Q: What surface does this minibinder cover on its target, the DnaD domain-containing protein from Kandleria vitulina?

Target: MNLDIIDYGCVDWNTLLLVKGKQLNLTDEDIHILMLMMTCHKLNIRPITPQCLSRYSSLALSRIDEIMLKLINGHFVNRCNGQLDFKPIQMKLLDEKEEKKEDVNLVSFFEESFGRSLSVTEIGFINDFKRSGYDDEMIMDAVKEAVKANVKNFRYVERILQNWSEYGKVIKTKEEESVSSFSDEVKDFKWWG

Starting binder: SLRRQVEEAFEQEKDDLDVDLQIALDDLGINIRRARRQGTADERRDRRALRRILRKYDRAQDRTQRAFDAAMRLVDRLEQ

Predicted starting complex, target first:
């Protein structure tokens, strides 16, 4: 059981919001208001209301109210017994375990599919694929195509993903590929004869 | 051991050649499919491209095998 780092009061939430807010689909105005709410909470400035926040923001009171409601309805902030609870957004900002668990699942999939252990460099490629915007399903499908071709290599998986990104995803079936489009040309090539 | 290092380098190079071949074949296949959809299919062009890919692969395989054979003869002499 990991101790909850949130309870130590040493996390710079404003910095995390500035660099991670976009990934959480928060607009600049959302981030601004959320930072004000958490700052008022930290400094024990109460009550945390649109009128209170309007003292520190150039946004219109009605806009501040809309954003606060959006953050509550979006489950970034809980309202409990008339008080605000910032655990939901704090947990989303610190969510490294789900990323690590997701990466471990992909690593296991690659190892099972390729029939070998992955090097540290190869594990790094998986992270690069995710940073390039490919979701886990897309990556796993590319691995399956590489296995079908018996080319169990990360350079080939990367090329498959690049080709799908540029020309559209294609999943080949064995029956649809039973006769190569090159079959006559390959038969005529001297290496067969 | 030196022998194992040479064997591992050879296997890595063979894997790289297979990767290069499959990438080239897939790229050609994409071009052929696009040409068919656009009404610009050209069997002679496609056949020439395939021959070029296969010859490049064969030459690289031969070069790699010769380099491996030479390296193994050296290893045999050094491990006596």
């Amino acid at each position: 059981m990991n101790l909850d780092i949130i309870d130590y009061g040493c996390v710079d939430w404003n910095t995390l919001l500035l660099v991670k807010g976009k990934q959480l689909n928060l607009t600049d105005e959302d981030i601004h208001i959320l930072m004000l709410m958490m700052t008022c909470h930290k400094l024990n400035i109460r009550p945390i209301t649109p009128q209170c926040l309007s003292r520190y923001s150039s946004l219109a009171l009605s806009r501040i109210d809309e954003i606060m409601l959006k953050l509550i309805n979006g489950h970034f902030v809980n309202r409990c017994n008339g008080q605000l609870d910032f655990k939901p957004i704090q947990m989303k900002l610190l969510d490294e375990k789900e990323e690590k668990k997701e990466d471990v699942n992909l690593v296991s999939f690659f190892e099972e599919s390729f029939g070998r252990s992955l090097s540290v460099t190869e594990i790094g490629f998986i992270n690069d694929f995710k940073r390039s915007g490919y979701d886990d399903e897309m990556i796993m499908d590319a691995v399956k195509e590489a296995v079908k071709a018996n080319v169990k290599n990360f350079r080939y998986v990367e090329r498959i993903l690049q080709n799908w990104s540029e020309y559209g995803k294609v999943i080949k079936t064995k029956e649809e590929e039973s006769v190569s489009s090159f079959s006559d040309e390959v038969k005529d090539f001297k290496w067969w004869g | 051991s030196l022998r194992r290092q040479v064997e591992e380098a050879f296997e890595q190079e063979k894997d790289d050649l297979d990767v290069d071949l499959q990438i080239a074949l897939d790229d050609l296949g994409i071009n052929i499919r696009r040409a068919r959809r656009q009404g610009t299919a050209d069997e002679r062009r496609d056949r020439r491209a395939l021959r070029r890919i296969l010859r490049k692969y064969d030459r690289a395989q031969d070069r790699t095998q010769r380099a491996f054979d030479a390296a193994m003869r050296l290893v045999d002499r050094l491990e006596q």

A: It lays two helices across the target's C-terminal region. The first covers a basic and aromatic stretch including the target's Arg155, Tyr156, Arg159 and Tyr167, while the second meets Phe182, Glu185 and Phe189. The binder has 80 residues, so any higher number belongs to the target. All structures and binding effects here are computed estimates that only experiments could confirm.

Q: Would the binder's Asp20→Tyr mutant be a stronger or a weaker candidate?

A: Much weaker, the predictions suggest. Asp20 forms a salt bridge with the target's Arg155, whereas tyrosine finds no lasting partner. The binder's Asp16 and Val19 also lose hold of Arg155. New contacts appear at the target's tail, but apparently cannot make up for the lost charge pairing. The starting sequence remains the working design.

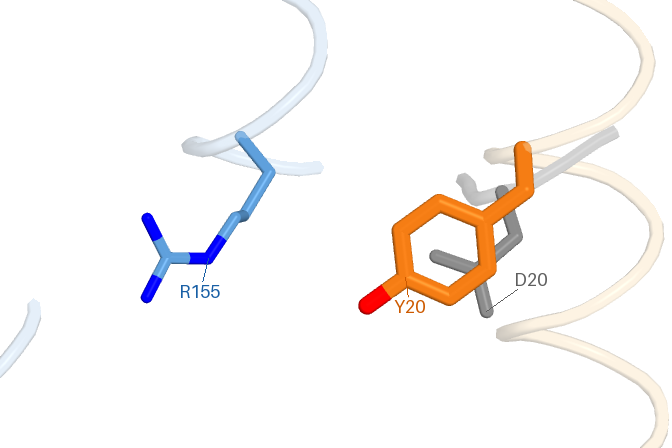
Asp20→Tyr is shown near Arg155, with the old side chain gray, the new one orange and target residues blue. Each close-up shows one of several predicted models, with close polar atoms joined by dashes; the text counts only contacts that most of the models share.

Q: Is binding enhanced by Asp18→Arg?

A: Yes, it is predicted to be enhanced. Asp18 has no regular contact with the target, but arginine reaches Trp191. The binder's Leu17 also settles against Trp191 and Trp192, and its Gln61 against Trp191. A long, positively charged side chain suits an aromatic ring, which may help gather the target's tail against the binder. This mutant becomes the working design.

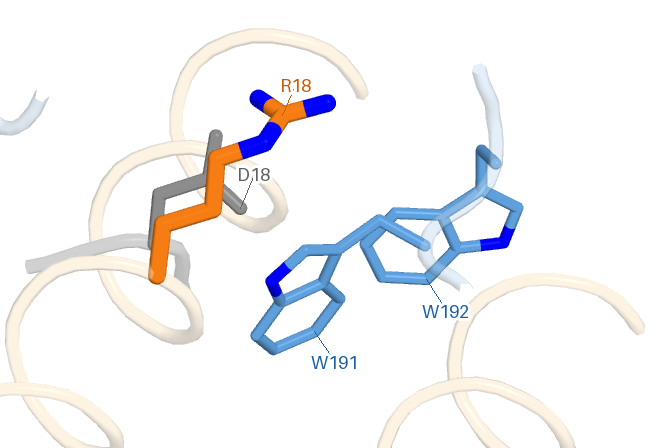
Asp18→Arg is shown with the target's Trp191 and Trp192.

Q: What is the net effect of Leu17→Ile on that design?

A: No net effect is expected. Leucine touches both Trp191 and Trp192, while isoleucine keeps only Trp192. Elsewhere, the binder's Arg33 gains Val170 and Gln61 gains Phe189. The exact shape of this hydrophobic side chain seems to matter little, and Leu17 stays.

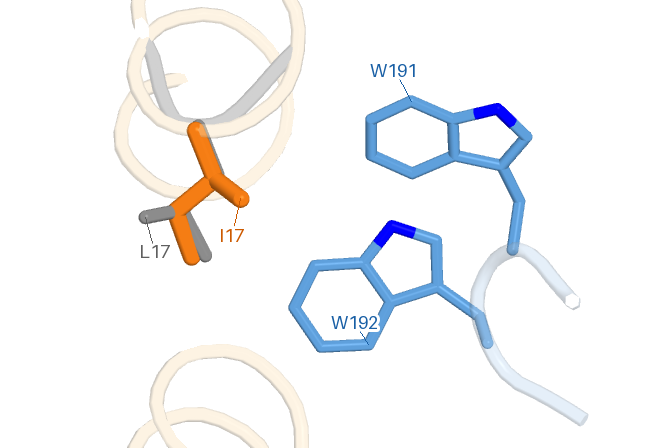
Leu17→Ile is shown with the target's Trp191 and Trp192.

Q: What's the binding outcome of Tyr57→Phe, in the second helix?

A: No meaningful shift is predicted. Tyrosine only grazes the target's Phe189 and Trp191. Phenylalanine sits more firmly against Phe189, but that brings no evident benefit, so Tyr57 is retained.

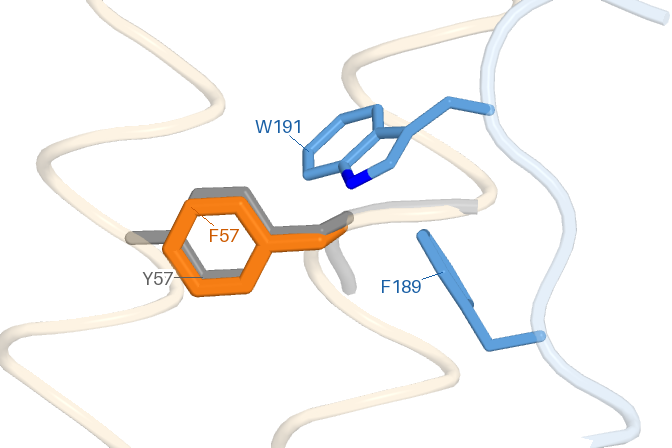
Tyr57→Phe appears beside the target's Phe189 and Trp191.

Q: Does Asp16→Tyr make this a weaker binder?

A: Yes, weaker in the prediction. The salt bridge to the target's Arg155 gives way to a ring resting against that arginine, and the binder's Glu43 loses contact with Phe182. As at position 20, Arg155 seems better served by a negative charge than by an aromatic neighbor. Asp16 stays.

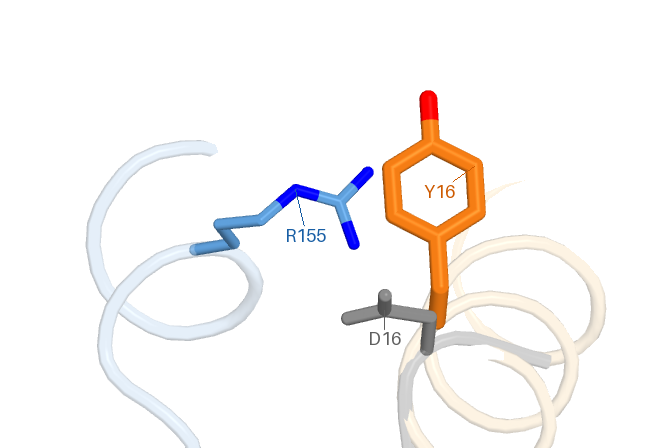
Asp16→Tyr appears beside the target's Arg155.

Q: Would Asp27→Trp give a stronger or a weaker candidate?

A: A far weaker one, by the modelling. Asp27 pairs with the target's Arg159. Tryptophan gives up that salt bridge and leans on Tyr167, which the binder's Arg34 then no longer touches. The bulky ring probably sacrifices a charge pair just to take over a surface already covered. The swap is dropped.

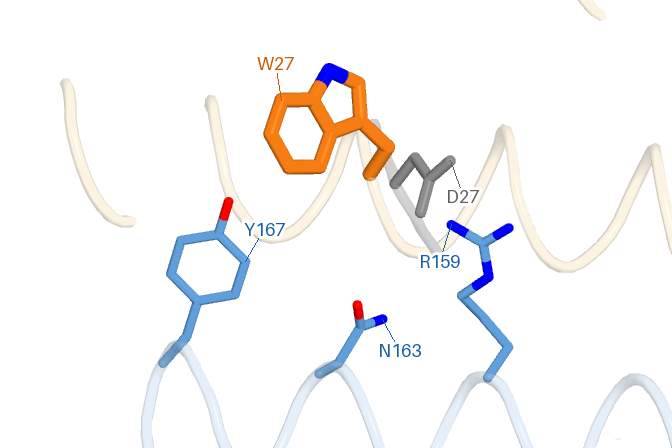
Asp27→Trp is shown among the target's Arg159, Asn163 and Tyr167.

Q: Does Gln22→Gly enhance binding?

A: No, predicted binding is sharply diminished. Gln22 nestles against the target's Ala149, Val151 and Tyr156. With glycine, the binder cannot be placed reliably, so there are no new contacts to interpret. Removing the side chain plausibly leaves a gap, and glycine also tends to destabilize helices. Gln22 is kept.

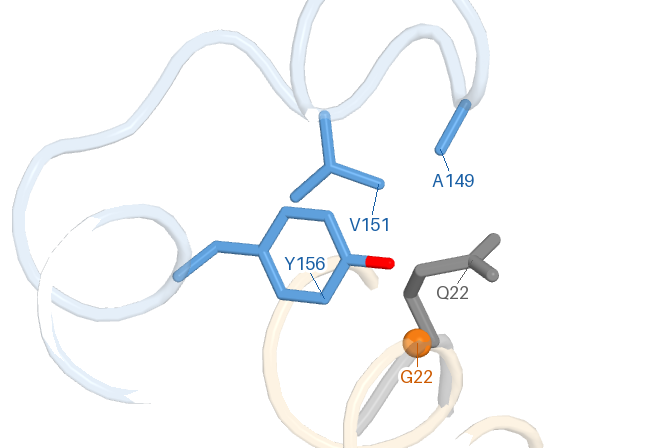
Gln22→Gly is shown with the target's Ala149, Val151 and Tyr156.

Q: What is the net effect of Arg47→Lys?

A: None to speak of in the computed binding. Arg47, in the second helix, lies against the target's Phe182 and forms a salt bridge with Glu185. Lysine maintains neither, so these contacts look dispensable, perhaps because the binder's Arg51 also pairs with Glu185. The working design keeps Arg47.

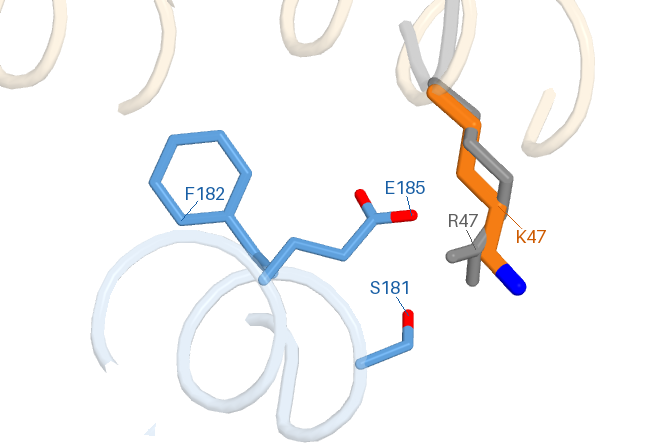
Arg47→Lys is drawn with the target's Ser181, Phe182 and Glu185.

Q: What's the outcome of Leu21→Tyr?

A: A predicted improvement. Both residues contact the target's Phe189 and Trp191, but a broad ring may fit these aromatic partners better. Nearby, the binder's Arg18 gains a hydrogen bond to the backbone of Ala149 and a contact with Val151, while Leu25 reaches Val186. Tyr21 joins Arg18 in the working design.

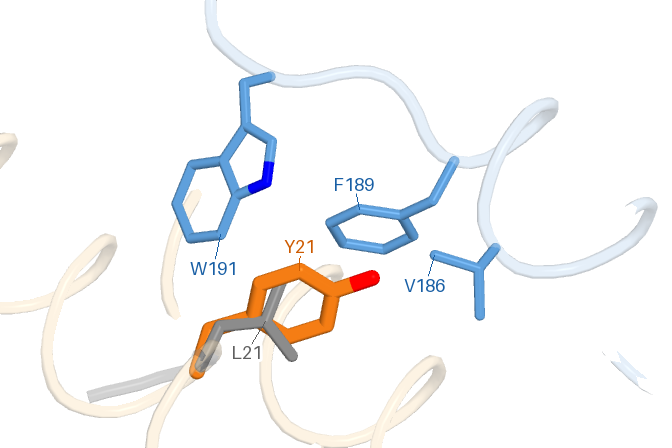
Leu21→Tyr is drawn with the target's Val186, Phe189 and Trp191.

Q: With Tyr21 in place, does Tyr57→Phe weaken binding?

A: No, modelled binding is unchanged. Tyrosine brushes the target's Phe189, whereas phenylalanine rests on Trp191. Which ring it meets appears unimportant, and the swap is not adopted.

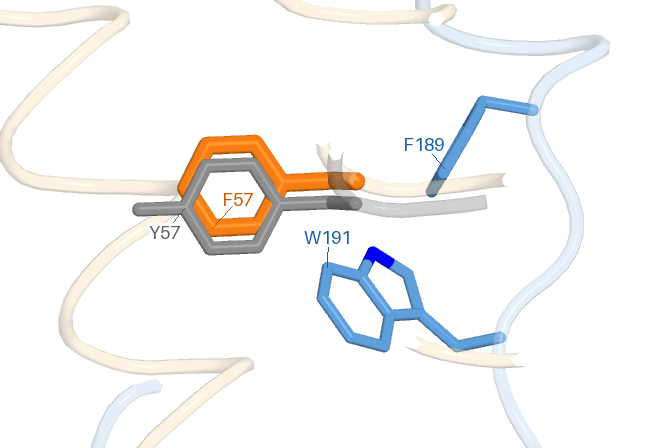
Tyr57→Phe is drawn with the target's Phe189 and Trp191.

Q: Would the Ile23→Gln mutant be a stronger or a weaker candidate?

A: Much weaker, according to the prediction. Ile23 presses against the target's Arg159, and with glutamine no trustworthy arrangement of the complex emerges. Arginine has a hydrocarbon stem as well as a charged tip, so a nonpolar neighbor may be needed here, though that is only an inference. Ile23 stays.

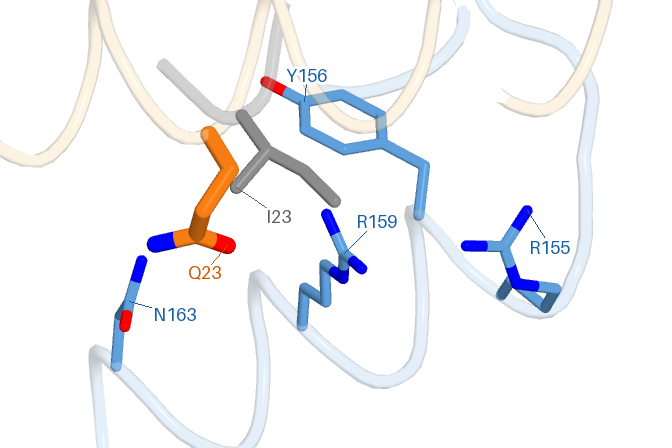
Ile23→Gln appears among the target's Arg155, Tyr156, Arg159 and Asn163.

Q: Is binding enhanced by combining Leu28→Phe, Ile32→Val and Arg33→Tyr?

A: Yes, it is expected to be enhanced. Leu28 has no stable partner, but phenylalanine reaches the target's Phe182. Valine keeps isoleucine's contact with Phe182 and adds Ser178. Where Arg33 just skims Val170, tyrosine lies against Ile171 and Lys174, with a backbone hydrogen bond to Ser178.

A few contacts elsewhere disappear, including that of the binder's Gln22 with Ala149. Broader coverage of this helical part of the target could explain the gain, but no single swap can take the credit. All three enter the working design.

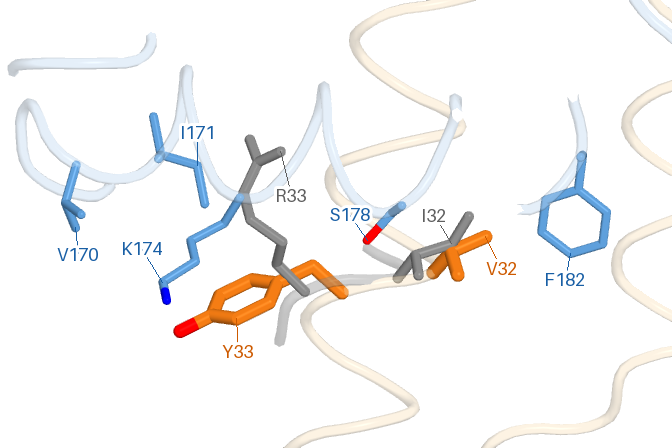
Arg33→Tyr and Ile32→Val are shown with the target's Val170, Ile171, Lys174, Ser178 and Phe182.

Q: What is the net effect of Ile30→Arg, Tyr33→Arg and Thr64→Ile together?

A: A large net loss in predicted binding. Ile30 fits among the target's Asn163, Tyr167, Ile171 and Glu175. Arginine keeps only Tyr167 and brings its positive charge close to Arg159. At position 33, arginine gives up tyrosine's contacts and merely grazes Val179, while position 64 touches Trp192 either way. Repulsion and lost packing are both plausible causes, but their shares cannot be separated. None of these swaps is kept.

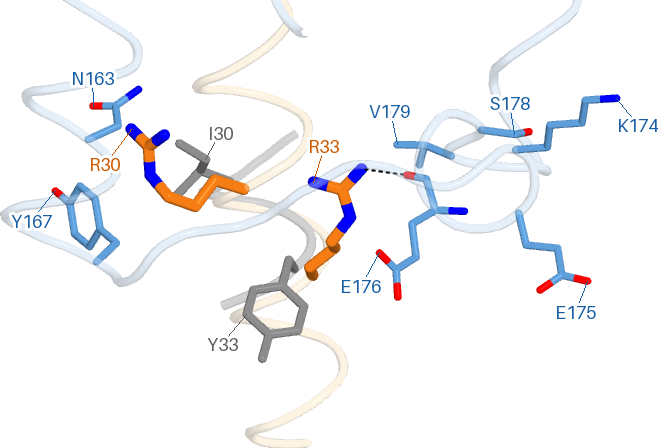
Ile30→Arg and Tyr33→Arg are shown with target residues including Asn163, Tyr167, Lys174, Glu175 and Val179.

Q: What's the binding outcome of Asp26→Glu?

A: A computed reduction. Both acids hydrogen-bond to the target's Tyr156, pair with Lys172 and sit near the like-charged Glu175, so the local contacts do not explain it. The binder's Arg18 does lose Ala149 and Val151, while Leu25 regains Val186, hinting that the longer side chain shifts the fit. Asp26 stays.

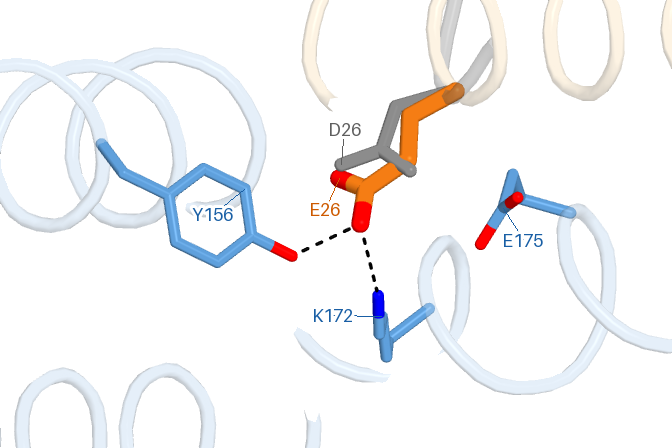
Asp26→Glu appears with the target's Tyr156, Lys172 and Glu175.

Q: Does Tyr21→Phe make the binder weaker?

A: No, binding is predicted to hold steady. Phenylalanine meets the target's Phe189 and Trp191 just as tyrosine does, with some reshuffling of contacts elsewhere. This suggests that the advantage over leucine comes from the ring rather than the hydroxyl. Tyr21 remains in the working design.

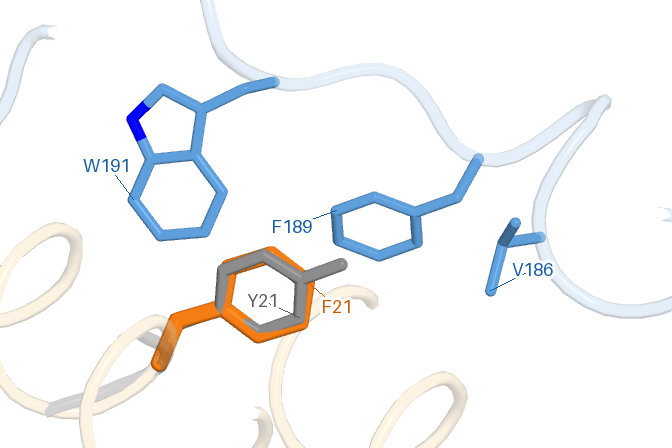
Tyr21→Phe appears with the target's Val186, Phe189 and Trp191.

Q: Would Leu17→Trp make a stronger or a weaker candidate?

A: Neither; it looks equivalent in the modelling. The larger side chain touches the same target residues, Trp191 and Trp192. Together with the isoleucine result, this suggests that position 17 accepts varied hydrophobic shapes without rewarding extra bulk. Leu17 is retained.

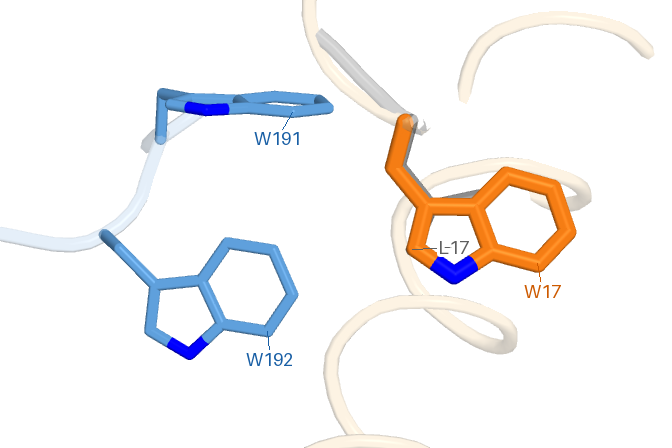
Leu17→Trp is drawn beside the target's Trp191 and Trp192.

Q: Is binding enhanced by the mutant carrying Gln22→Phe, Gly29→Ala and Asp69→Glu?

A: No, it is predicted to be greatly diminished. Phenylalanine keeps glutamine's contacts with the target's Val151 and Tyr156. Alanine presses on Glu175, which glycine only skims, and position 69 stays clear of the target. The binder's Arg18 trades Ala149 and Val151 for a backbone hydrogen bond to Asn150, and Arg36 moves from Ser181 to Ser178. Added bulk at 22 or 29 may push the helix out of place, but neither swap is isolated. All three are left out.

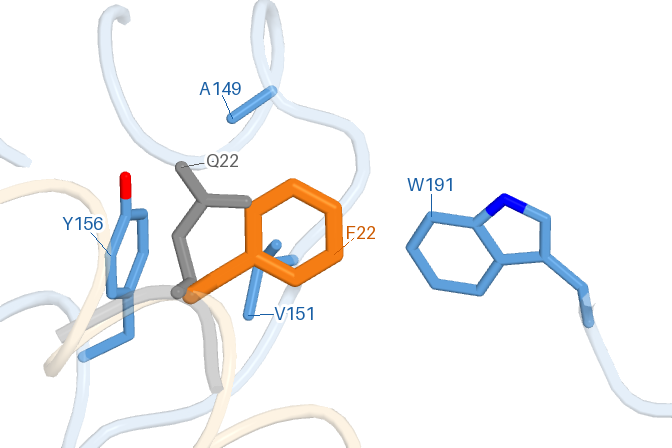
Gln22→Phe is shown with the target's Ala149, Val151, Tyr156 and Trp191.

Q: What is the net effect of Tyr57→Phe on the present working design?

A: Once more, no net effect is predicted. Either ring rests against the target's Phe189, so the hydroxyl appears to contribute little. Tyr57 stays.

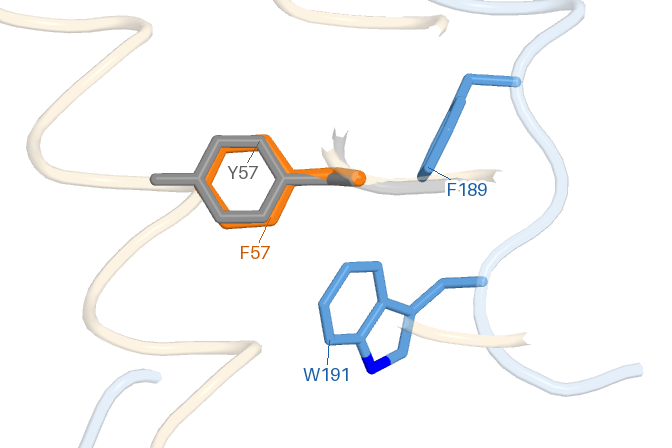
Tyr57→Phe is shown next to the target's Phe189 and Trp191.

Q: Which design comes out best overall?

A: The one carrying Asp18→Arg, Leu21→Tyr, Leu28→Phe, Ile32→Val and Arg33→Tyr. It is predicted to bind far better than the starting design, and its interface is modelled with confidence.

Final binder: SLRRQVEEAFEQEKDDLRVDYQIALDDFGINVYRARRQGTADERRDRRALRRILRKYDRAQDRTQRAFDAAMRLVDRLEQ

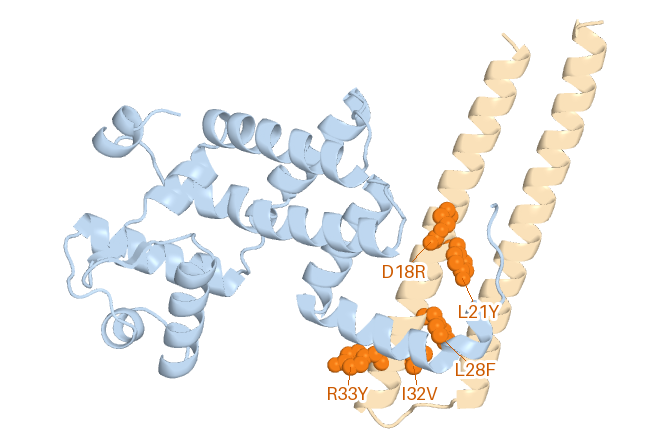
The whole final complex is shown with the target pale blue, the binder pale orange and the side chains that differ from the start as orange spheres.

Q: What does this target want from a binder?

A: The predictions favor a first helix that presents acids to the target's basic residues: Asp16 and Asp20 for Arg155, Asp27 for Arg159, and the short Asp26 for Lys172 and Tyr156. Between them, they favor Gln22 against Val151 and Tyr156, and the nonpolar Ile23 against Arg159.

For the target's aromatic tail, they favor arginine at binder position 18 and an aromatic ring at 21. Farther along, Phe28, Val32 and Tyr33 are favored as a group, covering the target from Ile171 to Phe182 alongside Ile30. Binder positions 17, 47 and 57 tolerate the similar side chains tried.

The predictions argue against replacing the arginine-facing acids with aromatics, lengthening Asp26, stripping the side chain from 22 or making 23 polar. More tentatively, since those swaps come in groups, they discourage arginine at 30 and 33 and extra bulk at 22 and 29.